# Side-chain replacements in a minibinder against an Acetobacteraceae outer membrane protein

The binder covered a patch of the target made of a strand near the start of the chain, a neighbouring helix and a stretch near the far end. This surface mixed exposed hydrophobic side chains with polar and charged ones. The target was an outer membrane protein from Acetobacteraceae, possibly just one domain of it, and the binder had 81 residues.

Target sequence: MENRTYLVFFDWDKSTLTDRARAIVAVAAQASTNTQTTRIEVNGYTDNSASHPGPQGEHYNQELSLRRAQTIKAELVRDGVPGPAIDIHGFGDANPLVPTGPNTREAQNRRVEIILH

Starting binder: MKEKYKKYLKDFIEAKKNDDEITMLEILQEAINEAYDKGIEKFKSKNLKIDFKKMAKERFNLDEITAADVLELLEALEKAR

Co-folded model of the target and the binder:
Amino acid sequence: MENRTYLVFFDWDKSTLTDRARAIVAVAAQASTNTQTTRIEVNGYTDNSASHPGPQGEHYNQELSLRRAQTIKAELVRDGVPGPAIDIHGFGDANPLVPTGPNTREAQNRRVEIILH
Amino acid sequence: MKEKYKKYLKDFIEAKKNDDEITMLEILQEAINEAYDKGIEKFKSKNLKIDFKKMAKERFNLDEITAADVLELLEALEKAR
């Protein structure tokens, strides 16, 4: 069974939201109120371009992906979602939406997935 | 209704001229979300993730997101009404 998922995208090496991104988050927040949502999962991702091979690059991307998820959680809370209902995760450059070769900037992979459960 | 969809396309074309890939993706995502909310068959999936570069490659042999992707989405939105 699939869960309703909303996508928000980020500029390279950034975790800040545009006005359009905030509007998308507001839509997700409203949908969580309009459905029988009991938990919201917020999963952050990077593309693979900021990492070096090995643990240092993976660590940096992990941290950036978590910051993106934290930013989305803060916006959801601002939009009225109870903080305890929101679980955040940072996955670094795992699970790319668009497959790429190594060290490749890809805007569709620099994203947060907001998943309503 | 049609005027709103013309604005999506206009904003997308301007974003593409400025190489503003994030704005292009945000416009597409807004339109996808609206299509889901309206119950449009192609967009009823709760977890719809579209590789727009793959679509552009398959349709126009381009490696970039195109305005044609937006137009097709908007045509689907218009037809649902």
């Amino acid at each position: 069974m699939e869960n309703r998922t909303y996508l928000v995208f980020f500029d390279w090496d950034k975790s800040t939201l545009t006005d359009r991104a905030r509007a998308i988050v507001a839509v997700a927040a409203q949908a969580s109120t309009n459905t029988q949502t009991t938990r919201i999962e917020v999963n952050g991702y990077t593309d693979n371009s900021a990492s070096h091979p090995g643990p240092q690059g993976e660590h940096y991307n992990q941290e950036l992906s978590l910051r993106r998820a934290q930013t989305i959680k803060a916006e959801l809370v601002r939009d009225g979602v109870p903080g305890p209902a929101i679980d955040i995760h940072g996955f670094g450059d795992a699970n790319p939406l668009v497959p790429t070769g190594p060290n490749t900037r890809e805007a569709q992979n620099r994203r947060v997935e907001i998943i309503l459960h | 209704m049609k005027e709103k969809y013309k604005k999506y396309l206009k904003d997308f074309i301007e974003a593409k001229k400025n190489d503003d890939e994030i704005t292009m993706l945000e416009i597409l995502q807004e339109a996808i979300n609206e299509a889901y909310d309206k119950g449009i068959e192609k967009f009823k999936s709760k977890n719809l993730k579209i590789d727009f570069k793959k679509m552009a490659k398959e349709r126009f042999n381009l490696d970039e997101i195109t305005a044609a992707d937006v137009l097709e989405l908007l045509e689907a939105l218009e037809k649902a009404r």

The binder's second helix lay across the target's Leu7, Phe9, Arg20 and Ile24, while a long binder loop ran past the target's first few residues and Gln108. Nothing here was measured: the structures were modelled, and every effect reflects a computed assessment of the interface.

Each mutant was built on the best design so far and compared with it. Replacements always refer to the binder.

## Glu58Asp

Glu58, in the binder's loop, had no steady hold on the target. Shortening it left the prediction essentially unchanged, and the starting design was kept. Asp58 also stayed clear, so side-chain length probably mattered little there.

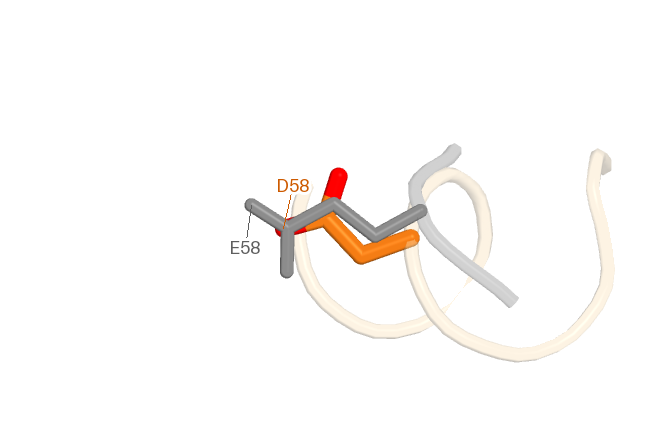
Glu58Asp, with no target residue near enough to draw; close-ups show old side chains in gray, new ones in orange and target residues in blue. Here and below, any dashes link polar atoms that lie close in one sampled model; the text goes by what most predictions agree on, which may be fewer bonds.

## Ile27Trp, Tyr36His and Lys53Leu

In the second helix, Ile27 rested against the target's Arg20 and Tyr36 against Arg4, while the loop's Lys53 formed a salt bridge with Glu106. Together the replacements caused a large predicted loss. His36 hydrogen-bonded to Arg4, but Trp27 only grazed Arg20, and uncharged Leu53 gave up the salt bridge. Loop hydrogen bonds to the target's Glu2, Arg4 and Thr5 also vanished. Any of these changes may have contributed.

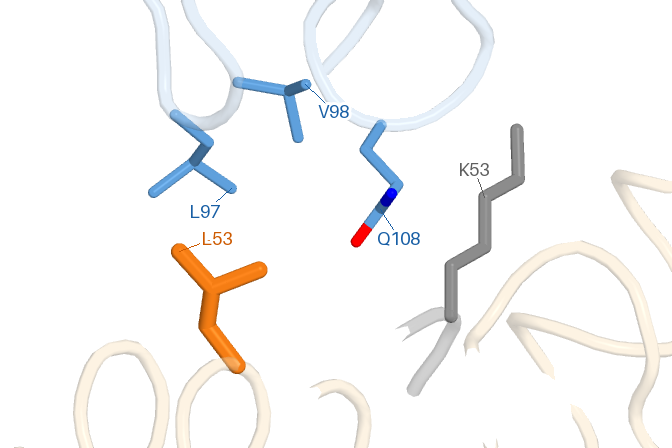
Lys53Leu near the target's Leu97, Val98 and Gln108, with the old binder laid onto the new pose.

## Glu26Trp, Tyr36Gln and Phe52His

Glu26, in the second helix, hydrogen-bonded to the target's Thr18 and leaned on Arg20. Tyr36 touched Arg4, and Phe52 in the loop made a backbone hydrogen bond to Gln108. The predicted loss was large. The binder shifted, Trp26 bonded to the backbone of Phe9 instead of Thr18, and His52 lost contact, though Gln36 still met Arg4. Bulk at position 26 was one possible cause.

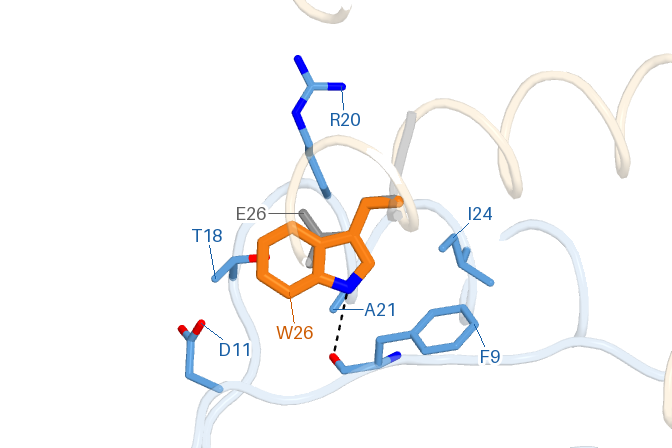
Glu26Trp among the target's Phe9, Thr18, Arg20 and Ile24.

## Glu21Pro, Asp51Ile and Phe52Leu

Glu21, early in the second helix, touched the target's Ala107 and sat near the like-charged Glu106. In the loop, Asp51 met Val98 and Phe52 bonded to Gln108. This mutant brought neither predicted gain nor loss and was set aside. The pose moved, with Pro21 still on Ala107 and both new loop residues out of contact. Relief from charge repulsion may have offset the lost loop contacts.

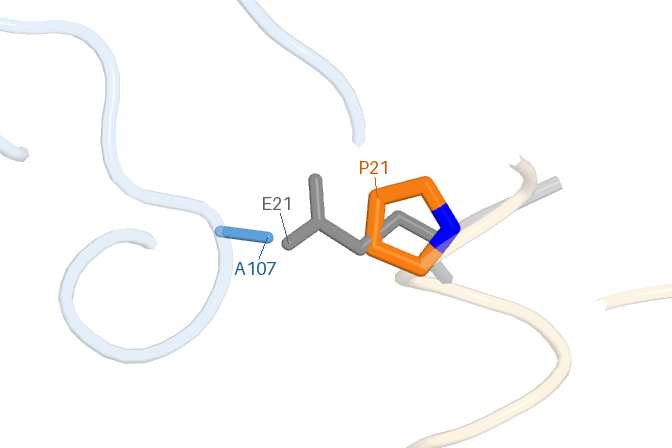
Glu21Pro beside the target's Ala107.

## Glu26Tyr

Here Glu26, the partner of the target's Thr18 and Arg20, was replaced alone. A predicted loss followed. Tyr26 spread across Val8, Phe9, Arg20, Ala21 and Ile24 and bonded to the Phe9 backbone, but left Thr18. The binder's Ile22 and Ile27 came away from Phe9 and Arg20, respectively. The ring's wider reach apparently did not make up for the polar partnership and neighbouring packing it cost.

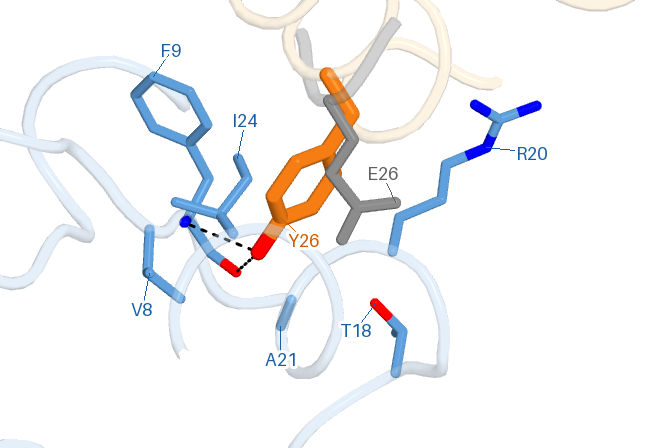
Glu26Tyr with the target's Phe9, Thr18, Arg20 and Ile24.

## Asp11Thr, Ser45Met and Asn47Gln

Asp11, in the first helix, formed a salt bridge with the target's Arg20. The loop's Ser45 and Asn47 hydrogen-bonded to Glu2 and Thr5, respectively. The combination produced a predicted loss. Thr11 and Gln47 merely brushed the target, and Met45 had no steady contact. The missing polar links were a plausible cause, though their separate shares were unknown.

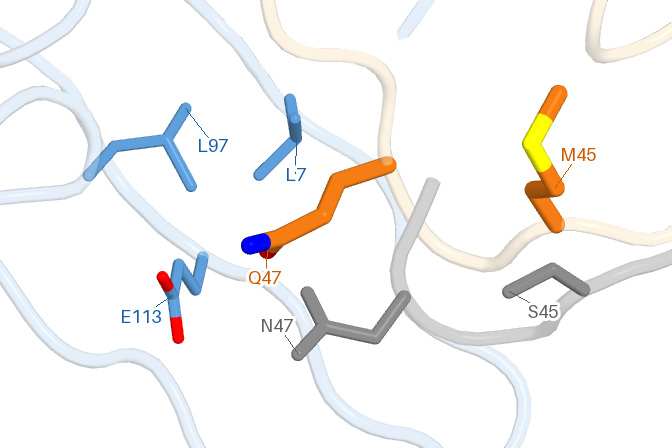
Asn47Gln and Ser45Met with the target's Leu7, Leu97 and Glu113, the old binder overlaid on the new pose.

## Asn33Asp

Asn33, in the second helix, hydrogen-bonded to the target's Arg4 and lay against Tyr6. Making it acidic led to a predicted loss, even though Asp33 formed a salt bridge with Arg4 and kept Tyr6. The contacts did not explain this, although stripping water from a charged group can cost more than a salt bridge returns.

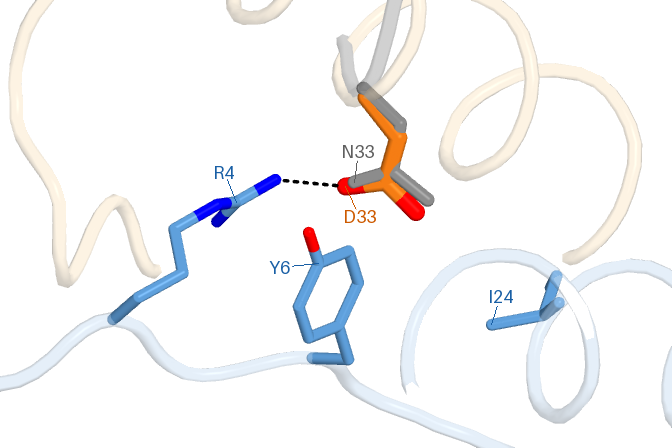
Asn33Asp near the target's Arg4, Tyr6 and Ile24.

## Asp11Arg, Glu26Lys and Gln29Asn

Asp11 and Glu26 both met the target's Arg20, while Gln29, in the second helix, rested on Leu7, Phe9 and Ile24. The result was a large predicted loss, and the binder could no longer be placed reliably. Turning both acids into bases beside an arginine probably caused repulsion, but the shorter Asn29 may have contributed too.

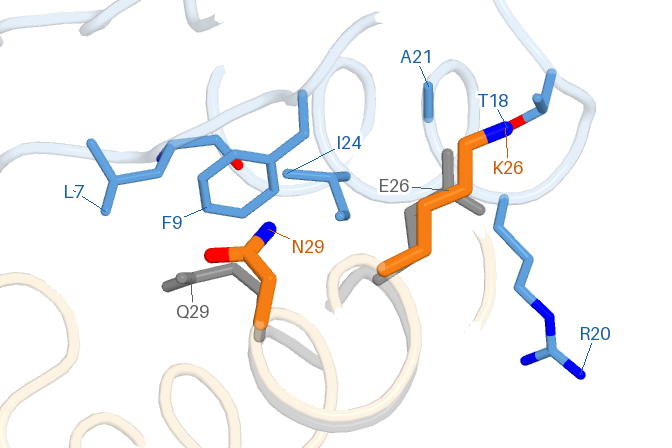
Glu26Lys and Gln29Asn overlaid on the earlier pose, with the target's Leu7, Phe9, Thr18 and Arg20.

## Asn33Gln

This replacement lengthened Asn33, which touched the target's Arg4 and Tyr6. It came out as a predicted loss. Gln33 kept both partners and added a hydrogen bond to the Thr5 backbone, but the binder's Lys46 and Asn47 lost their bonds to Arg4 and Thr5. With the aspartate result, this suggested that a short, neutral amide suited the site.

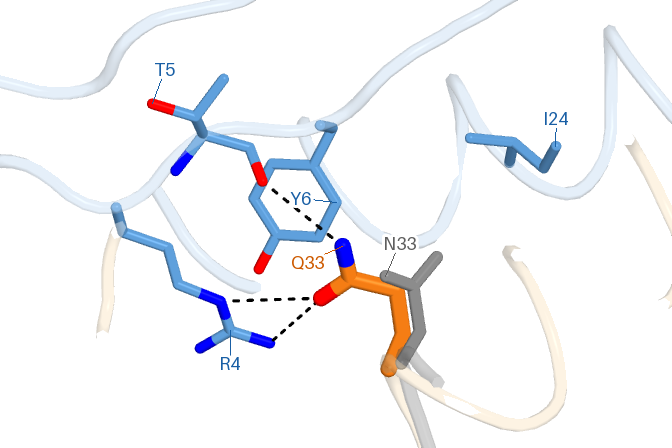
Asn33Gln with the target's Arg4, Thr5 and Tyr6.

## Leu25Arg

Leu25, in the second helix, nestled against the target's Phe9, Ala107 and Gln108. Arginine brought a large predicted loss, with no dependable binding arrangement. A long, charged side chain was probably hard to accommodate in this largely nonpolar spot.

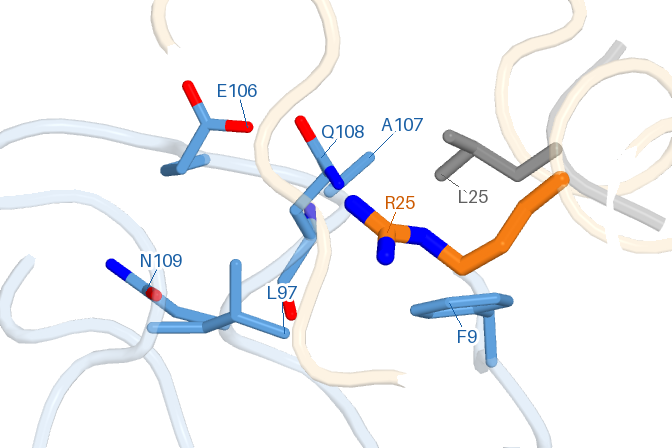
Leu25Arg overlaid on the earlier pose, near the target's Phe9, Ala107 and Gln108.

## Leu25Ala

The same leucine, lying between the target's Phe9, Ala107 and Gln108, was trimmed to a methyl group. The outcome was a predicted loss. Ala25 reached only Phe9, suggesting that the site needed enough bulk to span it as well as nonpolar character.

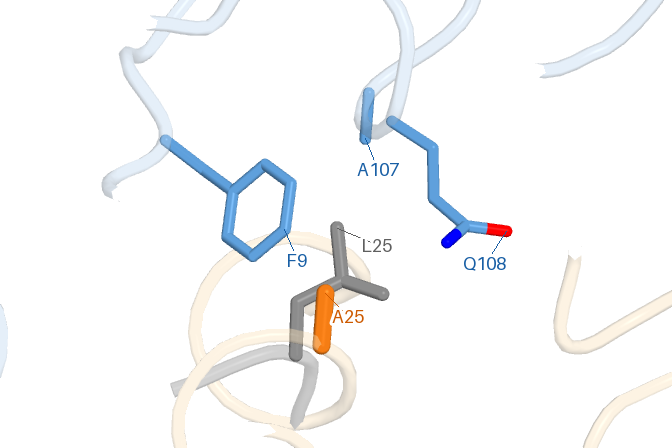
Leu25Ala facing the target's Phe9, Ala107 and Gln108.

## Glu21Asp, Ala31Leu and Glu58Asp

Glu21 touched the target's Ala107 near Glu106, whereas Ala31 in the second helix and Glu58 in the loop had no steady partners. This mutant gave a predicted gain and became the best design so far, carrying all three replacements forward.

Asp21 kept Ala107 without sitting close to Glu106, which may have eased repulsion. Leu31 remained off the target, and Asp58 just brushed Leu97. The binder's Ser45 and Ile50 lost hydrogen bonds to Glu2 and Gln108. Glu58Asp had been neutral alone, but no single replacement could be credited.

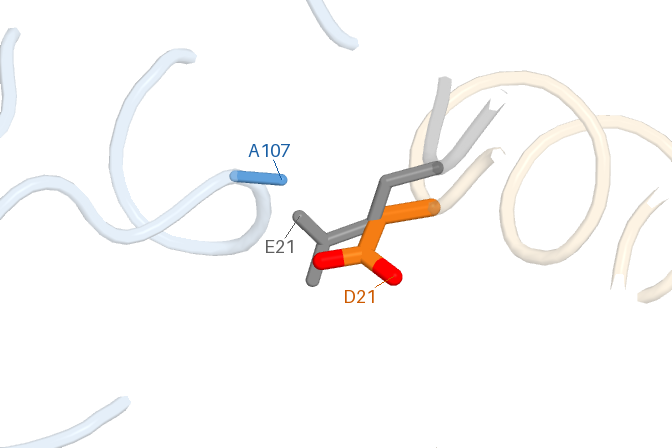
Glu21Asp next to the target's Ala107.

## Arg59Gln

The loop's Arg59 only skimmed the target's Leu97 and Gln108. Replacing it resulted in a predicted loss. Gln59 had no steady contact, so arginine's reach or charge may have mattered more than its light touch implied.

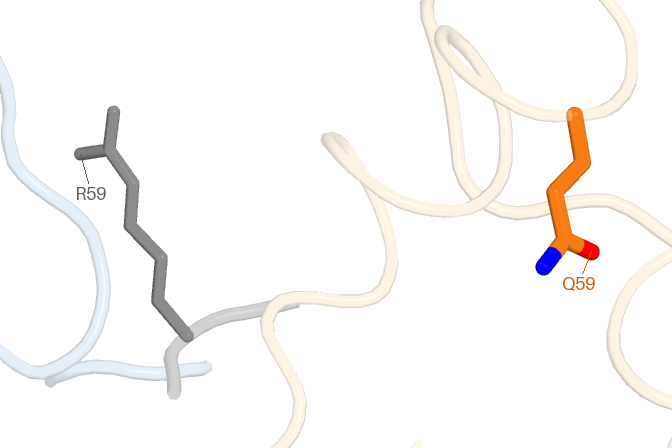
Arg59Gln, with the old binder laid onto the new pose and no target residue near enough to draw.

## Thr23Asn, Glu26Gln and Glu30Trp

Along the second helix, Thr23 grazed the target's Arg20, Glu26 met Thr18 and Arg20, and Glu30 paired with Arg20 while touching Ile24. A large predicted loss resulted. Asn23 still grazed Arg20, Gln26 traded Thr18 for the Phe9 backbone, and Trp30 lay on Ala23, Ile24 and Val27. Removing two negative charges near Arg20 likely outweighed the added packing.

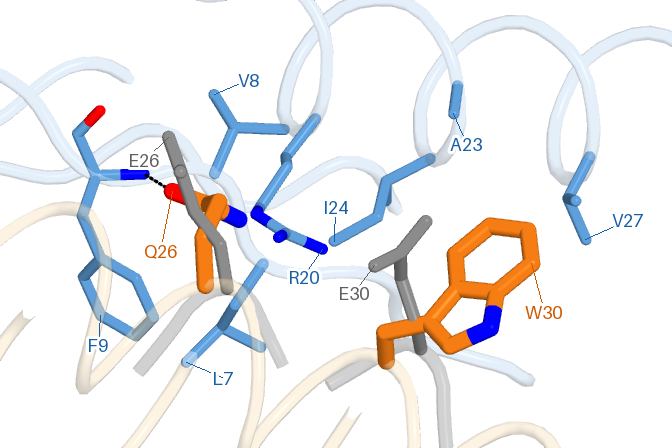
Glu26Gln and Glu30Trp with the target's Phe9, Arg20, Ala23, Ile24 and Val27.

## Leu62Ala

Leu62, in the loop, made no lasting contact with the target. Shrinking it caused a predicted loss. Ala62 made none either, so the contacts offered no explanation; the leucine may have supported the binder's own fold.

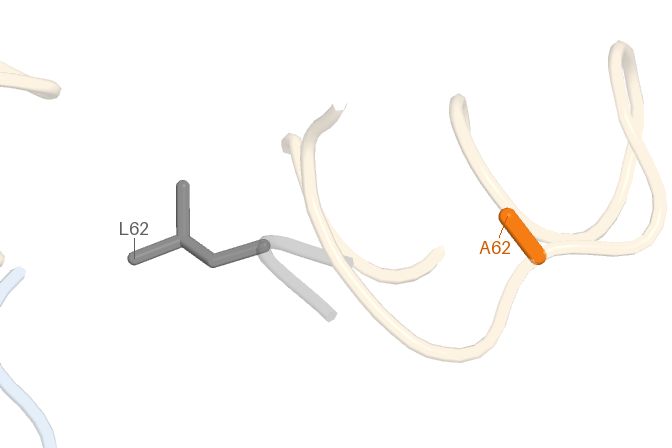
Leu62Ala, with the old binder overlaid on the new pose and no target residue within drawing range.

## Phe52Pro

In the best design so far, the loop's Phe52 no longer held the target steadily. Proline delivered a predicted gain and was carried forward. Pro52 also stayed off the target, but the binder's Arg59 now rested on the target's Pro99. Because proline restricts the backbone, it may have favored a loop shape that presented other residues better.

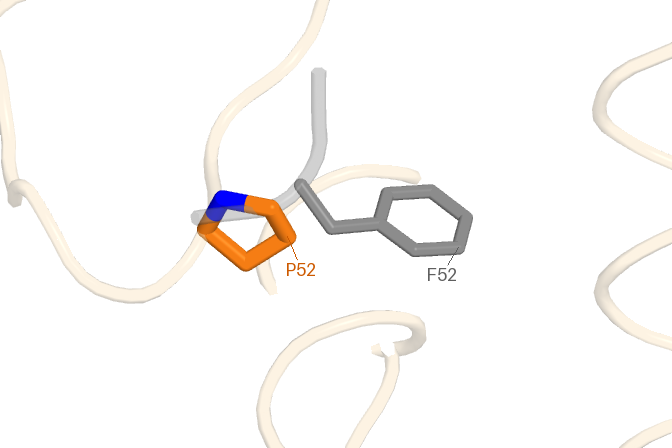
Phe52Pro, with no target residue close enough to show.

## Tyr8Leu, Lys44Glu and Asn47Asp

Tyr8, in the first helix, lightly touched the target's Arg20, and the loop's Lys44 and Asn47 had no steady partners at this stage. The prediction held about level, and the mutant was not kept. Leu8 grazed Arg20, and the new acids stayed clear. The binder's Glu30 lost Arg20 and Ile24, while Lys7 moved away from the like-charged Arg20, perhaps compensating.

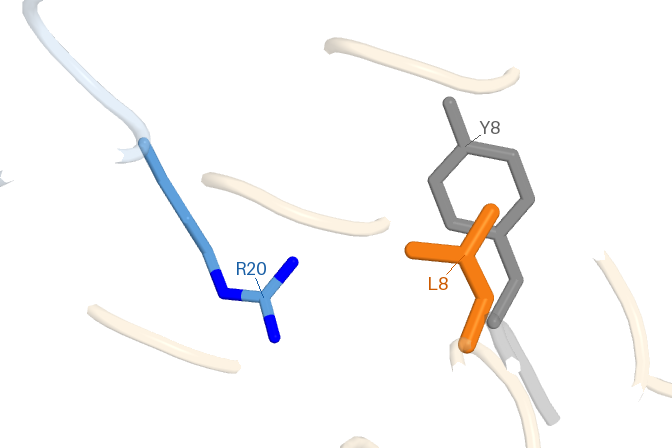
Tyr8Leu beside the target's Arg20.

## Leu25Tyr

Leu25 still lay against the target's Phe9, Ala107 and Gln108. An aromatic ring there meant a predicted loss. Tyr25 kept those partners and hydrogen-bonded to Gln108, but the binder's Arg59 left Pro99. With alanine and arginine also disfavored, the site seemed to prefer a medium-sized aliphatic side chain.

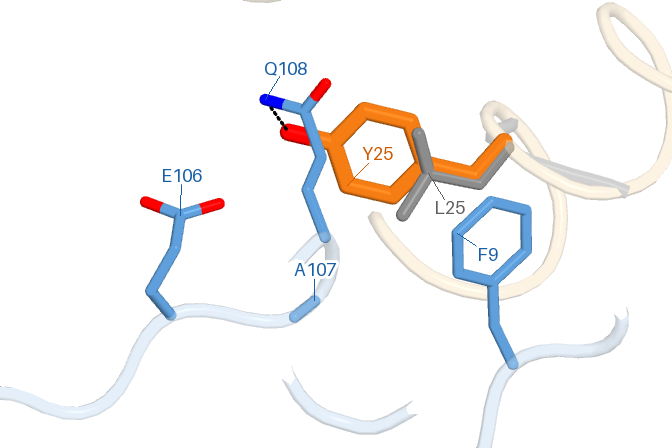
Leu25Tyr among the target's Phe9, Glu106, Ala107 and Gln108.

## Glu3Lys, Tyr8Leu and Glu75Lys

Glu3 and Glu75, in the first and third helices, had no steady target contact, and Tyr8 brushed the target's Arg20. No appreciable predicted gain or loss appeared, so nothing was carried forward. Both lysines stayed clear, and Leu8 grazed Arg20. The binder's Glu30 again lost Arg20 and Ile24, suggesting that those contacts were not essential.

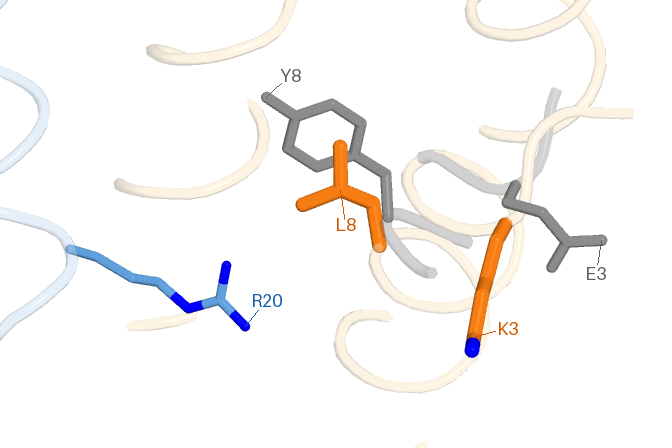
Tyr8Leu and Glu3Lys with the target's Arg20.

## The final design and what the target favored

The best design overall carried Glu21Asp, Ala31Leu, Phe52Pro and Glu58Asp. It showed a large predicted gain over the start, with a confidently modelled interface.

Final binder: MKEKYKKYLKDFIEAKKNDDDITMLEILQELINEAYDKGIEKFKSKNLKIDPKKMAKDRFNLDEITAADVLELLEALEKAR

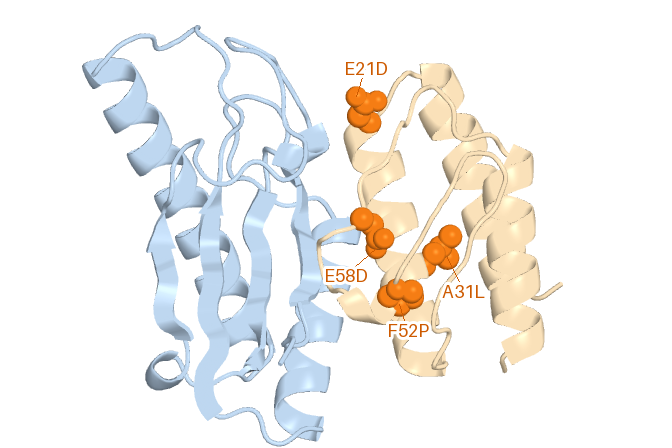
The final complex, with the target pale blue, the binder pale orange and side chains that differ from the start as orange spheres.

The predictions favored keeping the second helix's main contacts. The binder's Ile22 and Leu25 covered the target's Phe9, Gln29 lay on Leu7 and Ile24, and Asn33 and Tyr36 met Tyr6 and Arg4, respectively. Position 25 did best with leucine rather than a tiny, aromatic or charged side chain, and position 33 with asparagine rather than aspartate or glutamine.

Around the target's Arg20, the predictions favored the binder's acids Asp11, Glu26 and Glu30, though the Glu30 salt bridge appeared dispensable. Every mutant that replaced Glu26 showed a predicted loss. Aspartate at position 21, clear of the target's Glu106, was favored only as part of a combination.

In the final loop, Met55 and Ala56 lay along the target's residues 3 to 7, Arg59 rested on Leu97, Val98 and Pro99, and Phe60 made a backbone hydrogen bond to Gln108. Here the predictions favored proline at 52, arginine at 59 and leucine at 62. Overall, they argued against placing positive charges beside Arg20, trimming side chains merely because they seem idle, and adding bulk or polar bonds at the expense of neighbouring contacts.